# Reading an Acidic Surface: An Antibody Fv against Isochorismatase

The target was an isochorismatase from Kurthia, and the sequence shown may be only one domain of it. The antibody covered a patch where helices met loops. Acidic side chains were scattered across it, small glycines and alanines left stretches of backbone exposed, and a greasy pocket lay at one side. Such a surface offers a binder three handholds: negative charge, open backbone and a hydrophobic hollow.

Every judgement of binding below comes from a computed estimate of the interface, and the structures are models too; nothing was measured.

Target sequence: MTKEQFLAVMDDFVDGAIGEVALDESLQYVGVDSMRMMMAVEAFRASGSDVTFVELVRNPTLAAWMERIVK

Starting antibody, heavy then light variable domain: VH: QVQLVQSGAEVKKPGASVKLSCKASGFTISEYQISWVRQAPGQGLEWMGEIIPRFDTANYAQKFQGRVTITADTSTSTAYMELSSLRSEDTAVYYCARLRGGGPPKGRPSPEEYTASWGQGTLVTVSS VL: DIQMTQSPSSLSASVGDKVTITCHASQGSRYKLAWYQQKPGKAPKPLIYAADKLQSGVPSRFSGGGSGADYTLTISSLQPEDFATYYCQQHYGGTYTFGQGTKVEIK

This is the structural model for those sequences.
């Protein structure tokens, strides 16, 4: 998954817009709760990622998720 | 006092390119997304694309993919839009905008400026 | 890109009328759905965000609603300053899309 594809997916799940979210900020502050994380896992896996819900919950930041998901 | 101030009107011939500027003040453009939206005479609003300076990434409407380039210079707080291969159908007012659809994030303090803000518009006329 | 369809494209109404404008958005996120008012020669003015939240300074006669694919903007009692064109806007999949607009004219 490219950086552009990752950001487009995340833009659907954050409150406001993805360009307003700092890399190390907790995604919970921008509305990404457990339900949105599960929906995001489904979207990332539909794009060919093997990411799991547990991995996303462990460190809910753009920096951590991009490192795990973006090639 | 969020402001978006655009460059002046342009007259172009078919086949030319145009590059418009949008100077932002009252906010840090690297923390937001800046869109370009056009409106042909008597027509509706048409989103062209955006720049996301934080990620150095642009997104474009499918209609404009390949003809439009949107960039930002965070050191001058200025966004740019360049449209190539101009046609008479490209005659329009071009707006830059800090668009909103969603509300402020609930988990963090939001400033009172959390609203859509639009530039004054730039008329581009394409005629032979 | 998603598709946005407003209905009606135009309408004529009298001061005091209730006006309802609809917007069909293909994949709906009510949290990203906005409404704008535009008068001739002016930039659009924000009215509603997140489908039903009123922007600060917008009169309470404006309200928004809907979810999923179908949304509404309602003006409960039309005032002379409300004759304008109205647009819905969706933010989805990294893009913004506007409806084609609804022109509200004096009868």
């Amino acid at each position: 998954m490219t950086k552009e594809q990752f950001l487009a997916v995340m833009d659907d799940f954050v409150d406001g817009a993805i360009g307003e979210v700092a890399l190390d900020e907790s995604l919970q502050y921008v509305g990404v709760d457990s339900m949105r994380m599960m929906m995001a896992v489904e979207a990332f896996r539909a794009s060919g990622s093997d990411v799991t819900f547990v991995e996303l919950v462990r460190n809910p930041t753009l920096a951590a998720w991009m490192e795990r998901i973006v090639k | 006092q969020v402001q978006l101030v655009q460059s002046g009107a342009e007259v172009k011939k078919p086949g030319a390119s145009v590059k418009l500027s949008c100077k932002a003040s009252g906010f840090t453009i690297s923390e937001y997304q800046i869109s370009w939206v056009r409106q042909a005479p008597g027509q509706g609003l048409e989103w062209m694309g955006e720049i996301i300076p934080r990620f150095d990434t642009a997104n474009y409407a499918q209609k404009f993919q390949g003809r439009v380039t949107i960039t930002a210079d965070t050191s001058t707080s200025t966004a740019y839009m360049e449209l190539s291969s101009l046609r008479s159908e490209d005659t329009a007012v071009y707006y830059c905008a800090r668009l909103r659809g969603g509300g402020p994030p609930k988990g963090r303090p939001s400033p009172e400026e959390y609203t859509a803000s639009w530039g004054q518009g730039t008329l581009v006329t394409v005629s032979s | 890109d998603i598709q946005m369809t407003q209905s009606p494209s135009s309408l004529s109404a009298s001061v005091g009328d209730k006006v309802t404008i609809t917007c069909h958005a293909s994949q709906g996120s009510r949290y990203k759905l906005a409404w704008y008012q535009q008068k001739p020669g002016k930039a659009p003015k924000p009215l509603i965000y997140a489908a039903d939240k009123l922007q600060s300074g917008v009169p309470s006669r404006f309200s928004g609603g809907g979810s999923g694919a179908d949304y509404t903007l309602t003006i409960s009692s039309l005032q002379p300053e409300d004759f304008a064109t109205y647009y819905c806007q969706q933010h989805y999949g990294g893009t913004y899309t506007f409806g084609q607009g609804t022109k509200v004219e004096i009868k």

Residues are numbered sequentially along each chain as shown, not by an antibody scheme.

In the starting model, heavy F55 filled the pocket formed by the target's L7, I18, G19, L23 and L62. Heavy Q33 and R54 reached exposed backbone, while heavy R100 and R108 met the acids E20 and E25. The light chain sat over the target's D11 and D12. One feature looked unfavorable: heavy E50 lay near D11, like charge facing like.

Each candidate below altered the template, meaning the best design so far.

## Heavy chain: F to V at position 55

This mutation replaced the CDR-H2 phenylalanine in the pocket. F55 touched L7, I18, G19, L23 and L62 of the target, and its backbone hydrogen-bonded to K3.

The model said that V at position 55 weakens the interface with the target, and the template was kept. No trustworthy pose emerged, so the new contacts are unknown. Valine is smaller and lacks the aromatic ring, so it probably filled the pocket poorly.

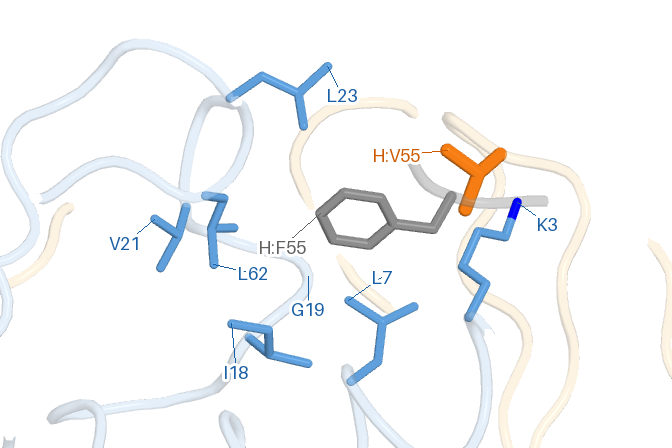
Heavy F55V laid onto the earlier design's pose, with the old side chain in gray, the new one in orange and target residues K3, L7, I18, G19, V21, L23 and L62 in blue. Dashes in these pictures mark polar contacts in a single prediction; only those that persist from model to model count as bonds in the text.

## Light chain: G to D at position 93

G93, in CDR-L3, had no side chain to offer, but its backbone hydrogen-bonded to the target's D12.

With D at position 93, predicted binding weakened, and the template stood. The model did not settle on a reliable pose. A likely reason is that a side chain was added where there had been none, here with a negative charge close to acidic D12.

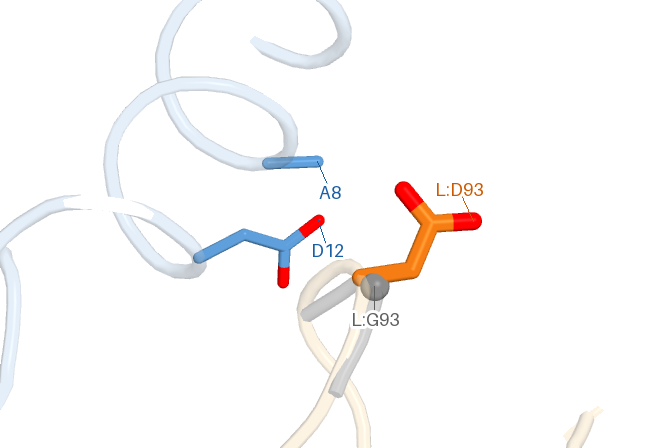
Light G93D beside target residues A8 and D12.

## Heavy chain: Q to Y at position 33

In CDR-H1, the side chain of Q33 hydrogen-bonded to the backbone of the target's I18 and G19 and lay against G19.

The predicted outcome of Q to Y for engagement of the target was a large loss, so Q33 stayed. The modelled complex was too uncertain to read contacts from. Tyrosine is bulkier and lacks glutamine's amide, so it probably could not replace those paired hydrogen bonds.

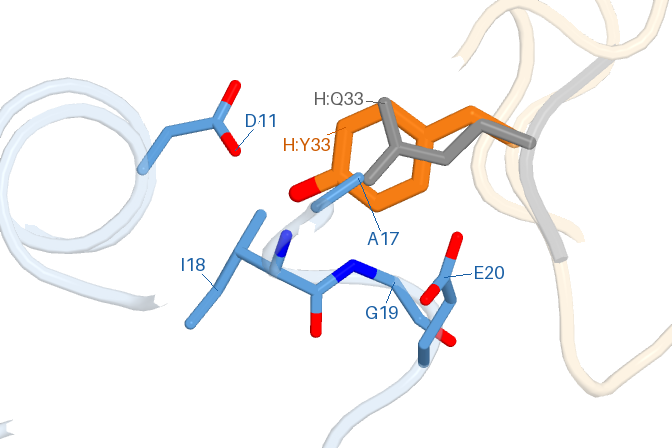
Heavy Q33Y laid onto the earlier design's pose, with target residues D11, A17, I18, G19 and E20.

## Heavy chain: R to L at position 54

The side chain of R54, in CDR-H2, hydrogen-bonded to the backbone of the target's G19 and V21 and rested on V21 and A22.

Incorporating L was predicted to reduce affinity sharply, and the template did not change. Again there was no dependable pose. Leucine could still offer a greasy surface but could not form the hydrogen bonds, which suggests that the polar part of arginine mattered here.

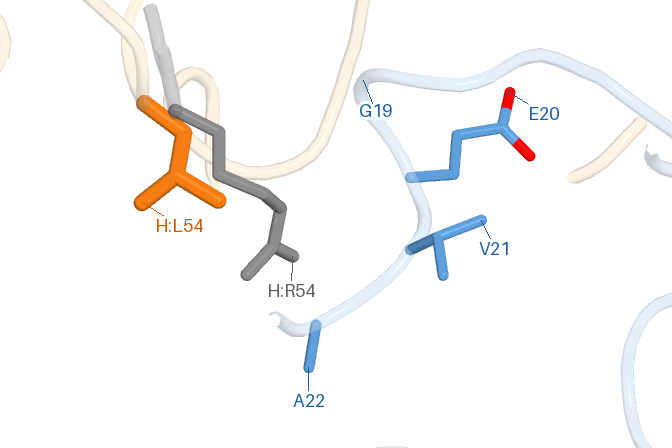
Heavy R54L laid onto the earlier design's pose, with target residues G19, E20, V21 and A22.

## Heavy chain: R to K at position 100

R100, in CDR-H3, formed a salt bridge with the target's E20.

The model said that this mutation leaves the interface with the target essentially intact. With no gain predicted, the template kept R100. The new K100 made the same salt bridge with E20, so positive charge was probably the main requirement.

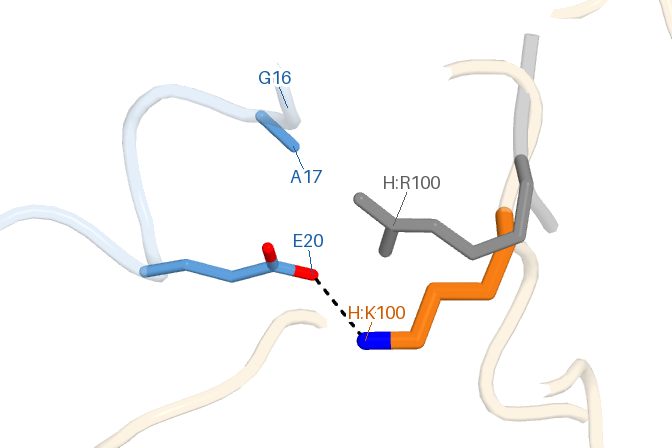
Heavy R100K beside target residues G16, A17 and E20.

## Heavy chain: R to F at position 54

This candidate returned to R54, with its hydrogen bonds to the backbone of G19 and V21 and its contacts with V21 and A22.

With F at position 54, predicted binding weakened greatly, and arginine was retained. The model gave no pose worth interpreting. Like leucine, phenylalanine is hydrophobic and cannot supply arginine's hydrogen bonds; a larger greasy surface evidently did not make up for that in the prediction.

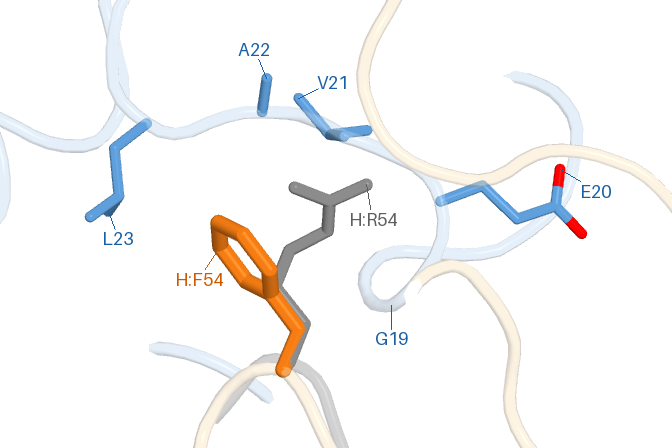
Heavy R54F laid onto the earlier design's pose, with target residues G19, E20, V21, A22 and L23.

## Light chain: Y to R at position 31

Y31, in CDR-L1, sat at the margin, only grazing the target's R36.

The predicted outcome of Y to R for engagement of the target was no real change, so the template remained as it was. R31 held no lasting contact. Its neighbor, light R30, gained a side-chain hydrogen bond to the backbone of D12 and a contact with F13, but also came near R36, like charge to like. The closeness of heavy E50 to D11 disappeared. These mixed changes may have roughly cancelled.

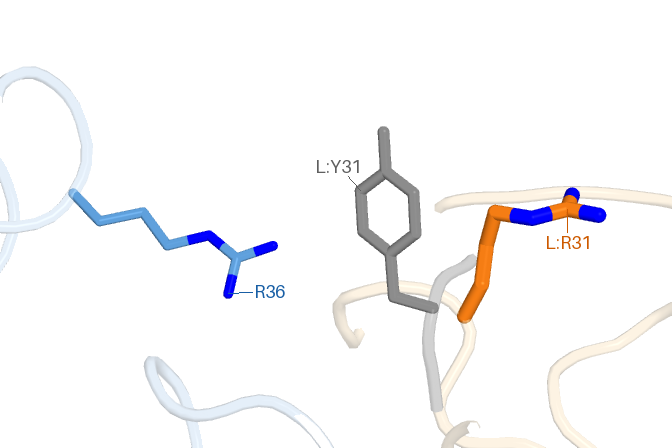
Light Y31R beside target residue R36.

## Heavy chain: P to K at position 105

P105, in CDR-H3, lay against the target's D15 and V30.

Incorporating K was predicted to reduce affinity, and proline stayed. The pose was not reliable enough to show what K105 touched. Lysine is long, flexible and charged, so it was probably a poor substitute for a compact nonpolar residue beside V30, even with acidic D15 nearby.

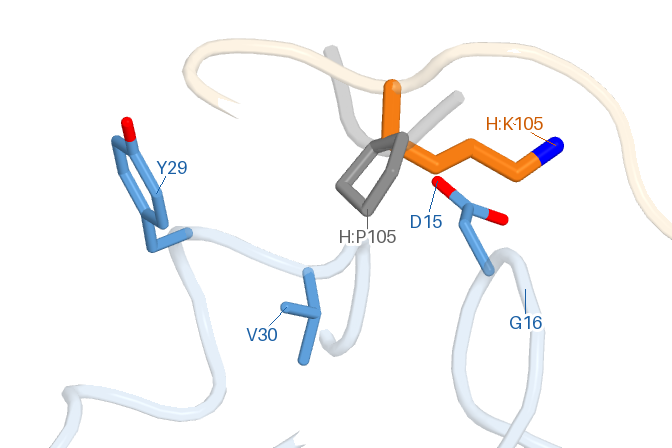
Heavy P105K beside target residues D15, G16, Y29 and V30.

## Heavy chain: F to W at position 55

The pocket residue was changed again, this time to a larger aromatic. F55 still touched L7, I18, G19, L23 and L62, with its backbone bonded to K3.

The model said that W at position 55 greatly weakens the interface with the target, so phenylalanine was kept. No firm pose was obtained. Tryptophan keeps the aromatic character but is bulkier. With valine also predicted to be worse, the pocket seems to favor a side chain of about phenylalanine's size.

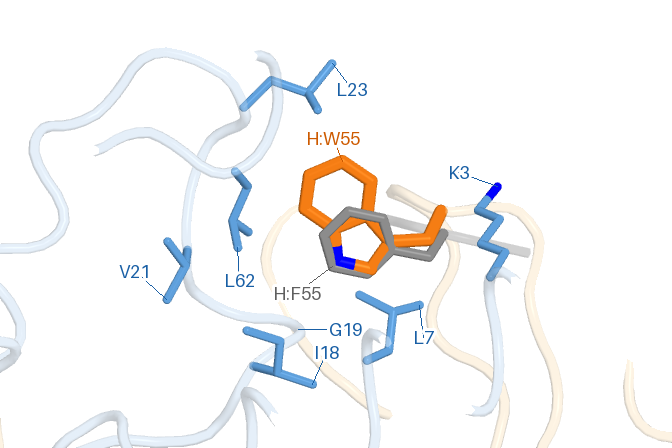
Heavy F55W beside target residues K3, L7, I18, G19, V21, L23 and L62.

## Light chain: H to R at position 91

H91, in CDR-L3, hydrogen-bonded to the target's D11 and touched A17.

With R at position 91, predicted binding improved greatly, and the mutation was carried into the template. R91 lay against D11 and formed a salt bridge with it. Heavy E50 was no longer close to D11, while heavy Y114 lost a hydrogen bond to E20. Arginine carries a full positive charge, whereas histidine is often neutral, so a stronger attraction to D11 is the likeliest reason.

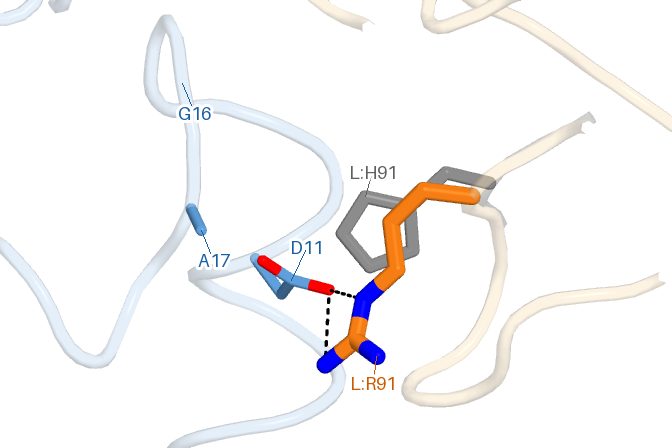
Light H91R beside target residues D11, G16 and A17.

## Heavy chain: Y to K at position 114

In the new template, Y114 of CDR-H3 made only slight contact with the target's G16.

The predicted outcome of Y to K for engagement of the target was a loss, and the mutation was not adopted. K114 found no stable partner. Light Y31 gained a contact with D15, but heavy R100 lost its salt bridge with E20, and heavy G103 lost a backbone-to-backbone hydrogen bond with G16. Those losses probably outweighed the gain.

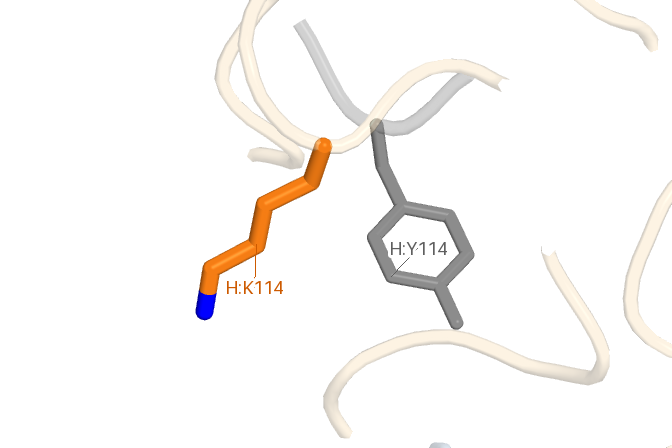
Heavy Y114K, with the old binder laid onto the new pose; no target residue is close enough to be drawn.

## Heavy chain: G to N at position 107

G107, in CDR-H3, brushed the target's Y29 and had no side chain with which to do more.

Incorporating N was predicted to boost affinity, and the template now carried N107 as well as R91. The asparagine side chain hydrogen-bonded to the backbone of Q28 and rested against Y29, while heavy R100 gained contact with E20. A small polar side chain probably suited this spot because it could use exposed backbone.

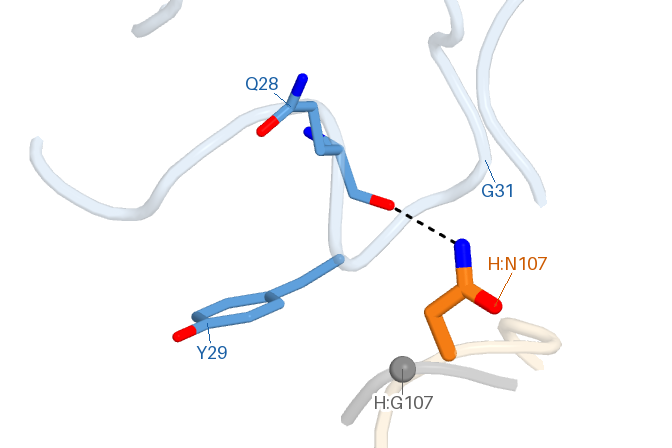
Heavy G107N beside target residues Q28, Y29 and G31.

## Light chain: G to K at position 93

G93 was tested again, now with a positive charge. Its backbone still hydrogen-bonded to the target's D12.

The model said that K at position 93 weakens the interface with the target, and glycine stayed. The backbone hydrogen bond to D12 survived, so the listed contacts do not explain the loss. Since aspartate was also predicted to be worse, charge alone is not a sufficient account; perhaps any sizable side chain was unwelcome.

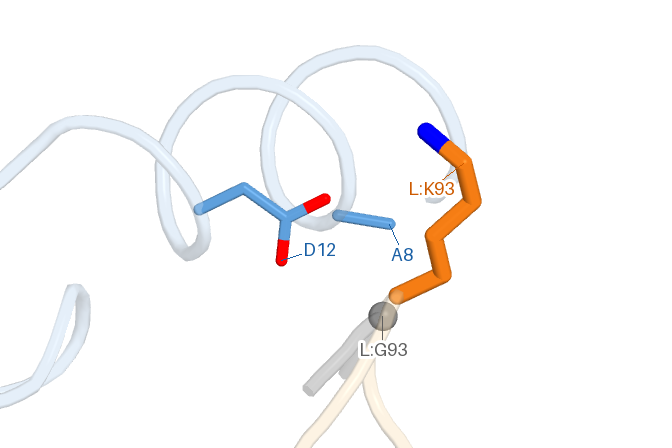
Light G93K beside target residues A8 and D12.

## Heavy chain: Y to W at position 32

Y32, in CDR-H1, lay against the target's E20.

With W at position 32, predicted binding weakened, and the template kept tyrosine. W32 still touched E20, and heavy Y114 regained a hydrogen bond to that residue, but heavy R100 lost its contact with E20 beyond the salt bridge. Tryptophan's extra bulk may have disturbed this crowded cluster, though the contacts give only a partial explanation.

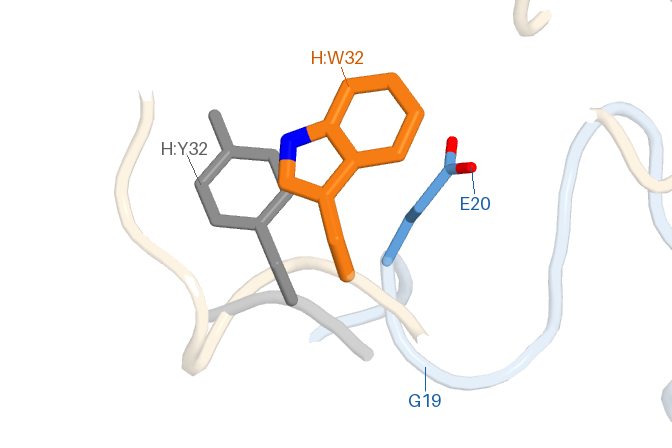
Heavy Y32W beside target residues G19 and E20.

## Heavy chain: P to N at position 104

P104, in CDR-H3, just reached the target's D15.

The predicted outcome of P to N for engagement of the target was a loss, so proline remained. Locally the contacts grew: N104 lay against D15, light K32 also touched D15, and light R91 touched A17. Elsewhere, heavy R54 lost its contacts with V21 and A22, and heavy F55 lost L62. The weaker hold on that hydrophobic side probably cost more than the new contacts returned.

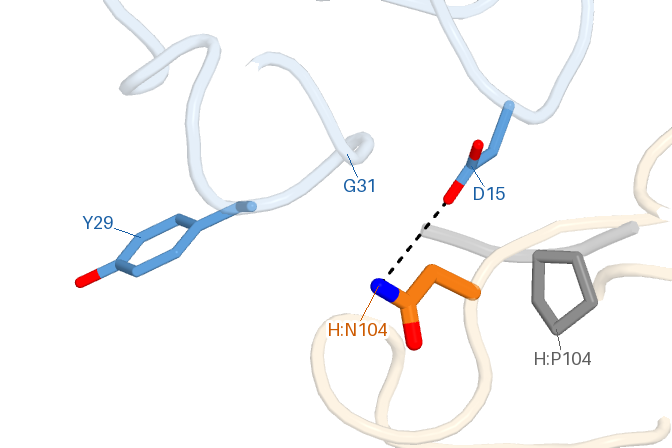
Heavy P104N, with the old binder laid onto the new pose and target residues D15, Y29 and G31.

## Heavy chain: R to D at position 54

R54 was still bonded through its side chain to the backbone of G19 and V21, and still rested on V21 and A22.

Incorporating D was predicted to reduce affinity severely, and arginine was retained. No credible pose came out. Aspartate is polar but short and negative, a likely handicap near acidic E20. Together with the leucine and phenylalanine candidates, this suggests that neither greasiness nor polarity alone was enough.

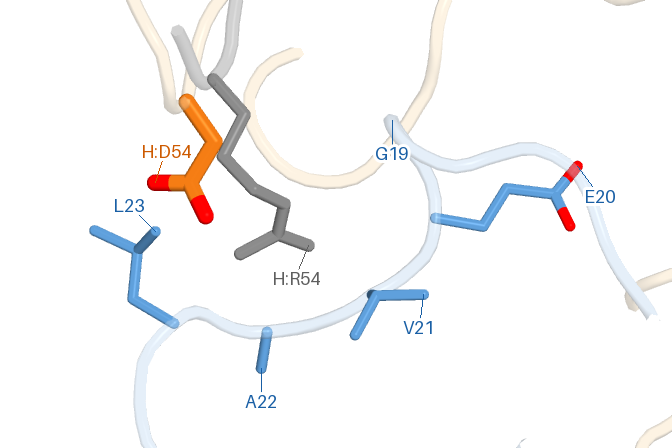
Heavy R54D beside target residues G19, E20, V21, A22 and L23.

## Light chain: R to H at position 91

This candidate restored the original histidine while keeping heavy N107. In the template, R91 formed a salt bridge with the target's D11.

The model said that the reversal greatly weakens the interface with the target, so R91 stayed. H91 kept only a hydrogen bond to D11, and heavy R54 and R100 lost contacts with A22 and E20. The result mirrored the earlier change at this position and again pointed to the value of a full positive charge facing D11.

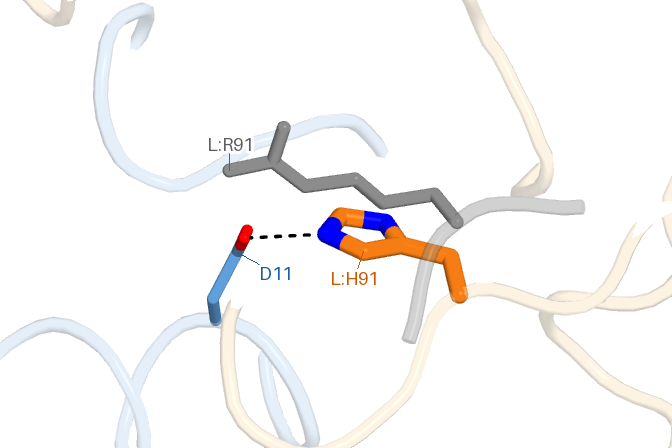
Light R91H beside target residue D11.

## The final design

The best design differed from the start by two mutations, H to R at light position 91 and G to N at heavy position 107. Its predicted binding was far better than that of the starting antibody.

Final antibody, heavy then light variable domain: VH: QVQLVQSGAEVKKPGASVKLSCKASGFTISEYQISWVRQAPGQGLEWMGEIIPRFDTANYAQKFQGRVTITADTSTSTAYMELSSLRSEDTAVYYCARLRGGGPPKNRPSPEEYTASWGQGTLVTVSS VL: DIQMTQSPSSLSASVGDKVTITCHASQGSRYKLAWYQQKPGKAPKPLIYAADKLQSGVPSRFSGGGSGADYTLTISSLQPEDFATYYCQQRYGGTYTFGQGTKVEIK

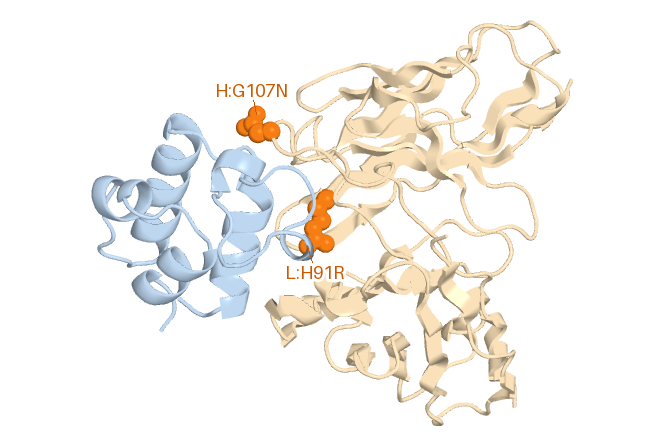
The whole final complex, with the target in pale blue, the binder in pale orange and the side chains that differ from the start as orange spheres.

## What this target wants from a binder

The predictions favor positive charge where the target is acidic. Arginine at light position 91, facing D11, had the clearest support, since it was tested in both directions. At heavy position 100, arginine and lysine served about equally well opposite E20. Charge must still suit its place: lysine was predicted to be worse at heavy positions 105 and 114 and at light position 93.

They also favor side chains that hydrogen-bond to exposed backbone. Heavy R54 did so at G19 and V21, and leucine, phenylalanine and aspartate all fell far short of it. Heavy Q33 did so at I18 and G19, where tyrosine was a poor substitute. Heavy N107 added another such bond at Q28.

The pocket around L7, L23 and L62 called for phenylalanine at heavy position 55, with both smaller valine and larger tryptophan predicted to be worse. Glycine was best kept at light position 93, proline at heavy positions 104 and 105, and tyrosine at heavy positions 32 and 114, though most of these rest on a single substitution. Light position 31, at the edge, tolerated its one change.

The things to avoid, then, are negative charge near the target's acids, a poorly sized side chain in the pocket, and new local contacts that loosen the hold of heavy R54 and F55.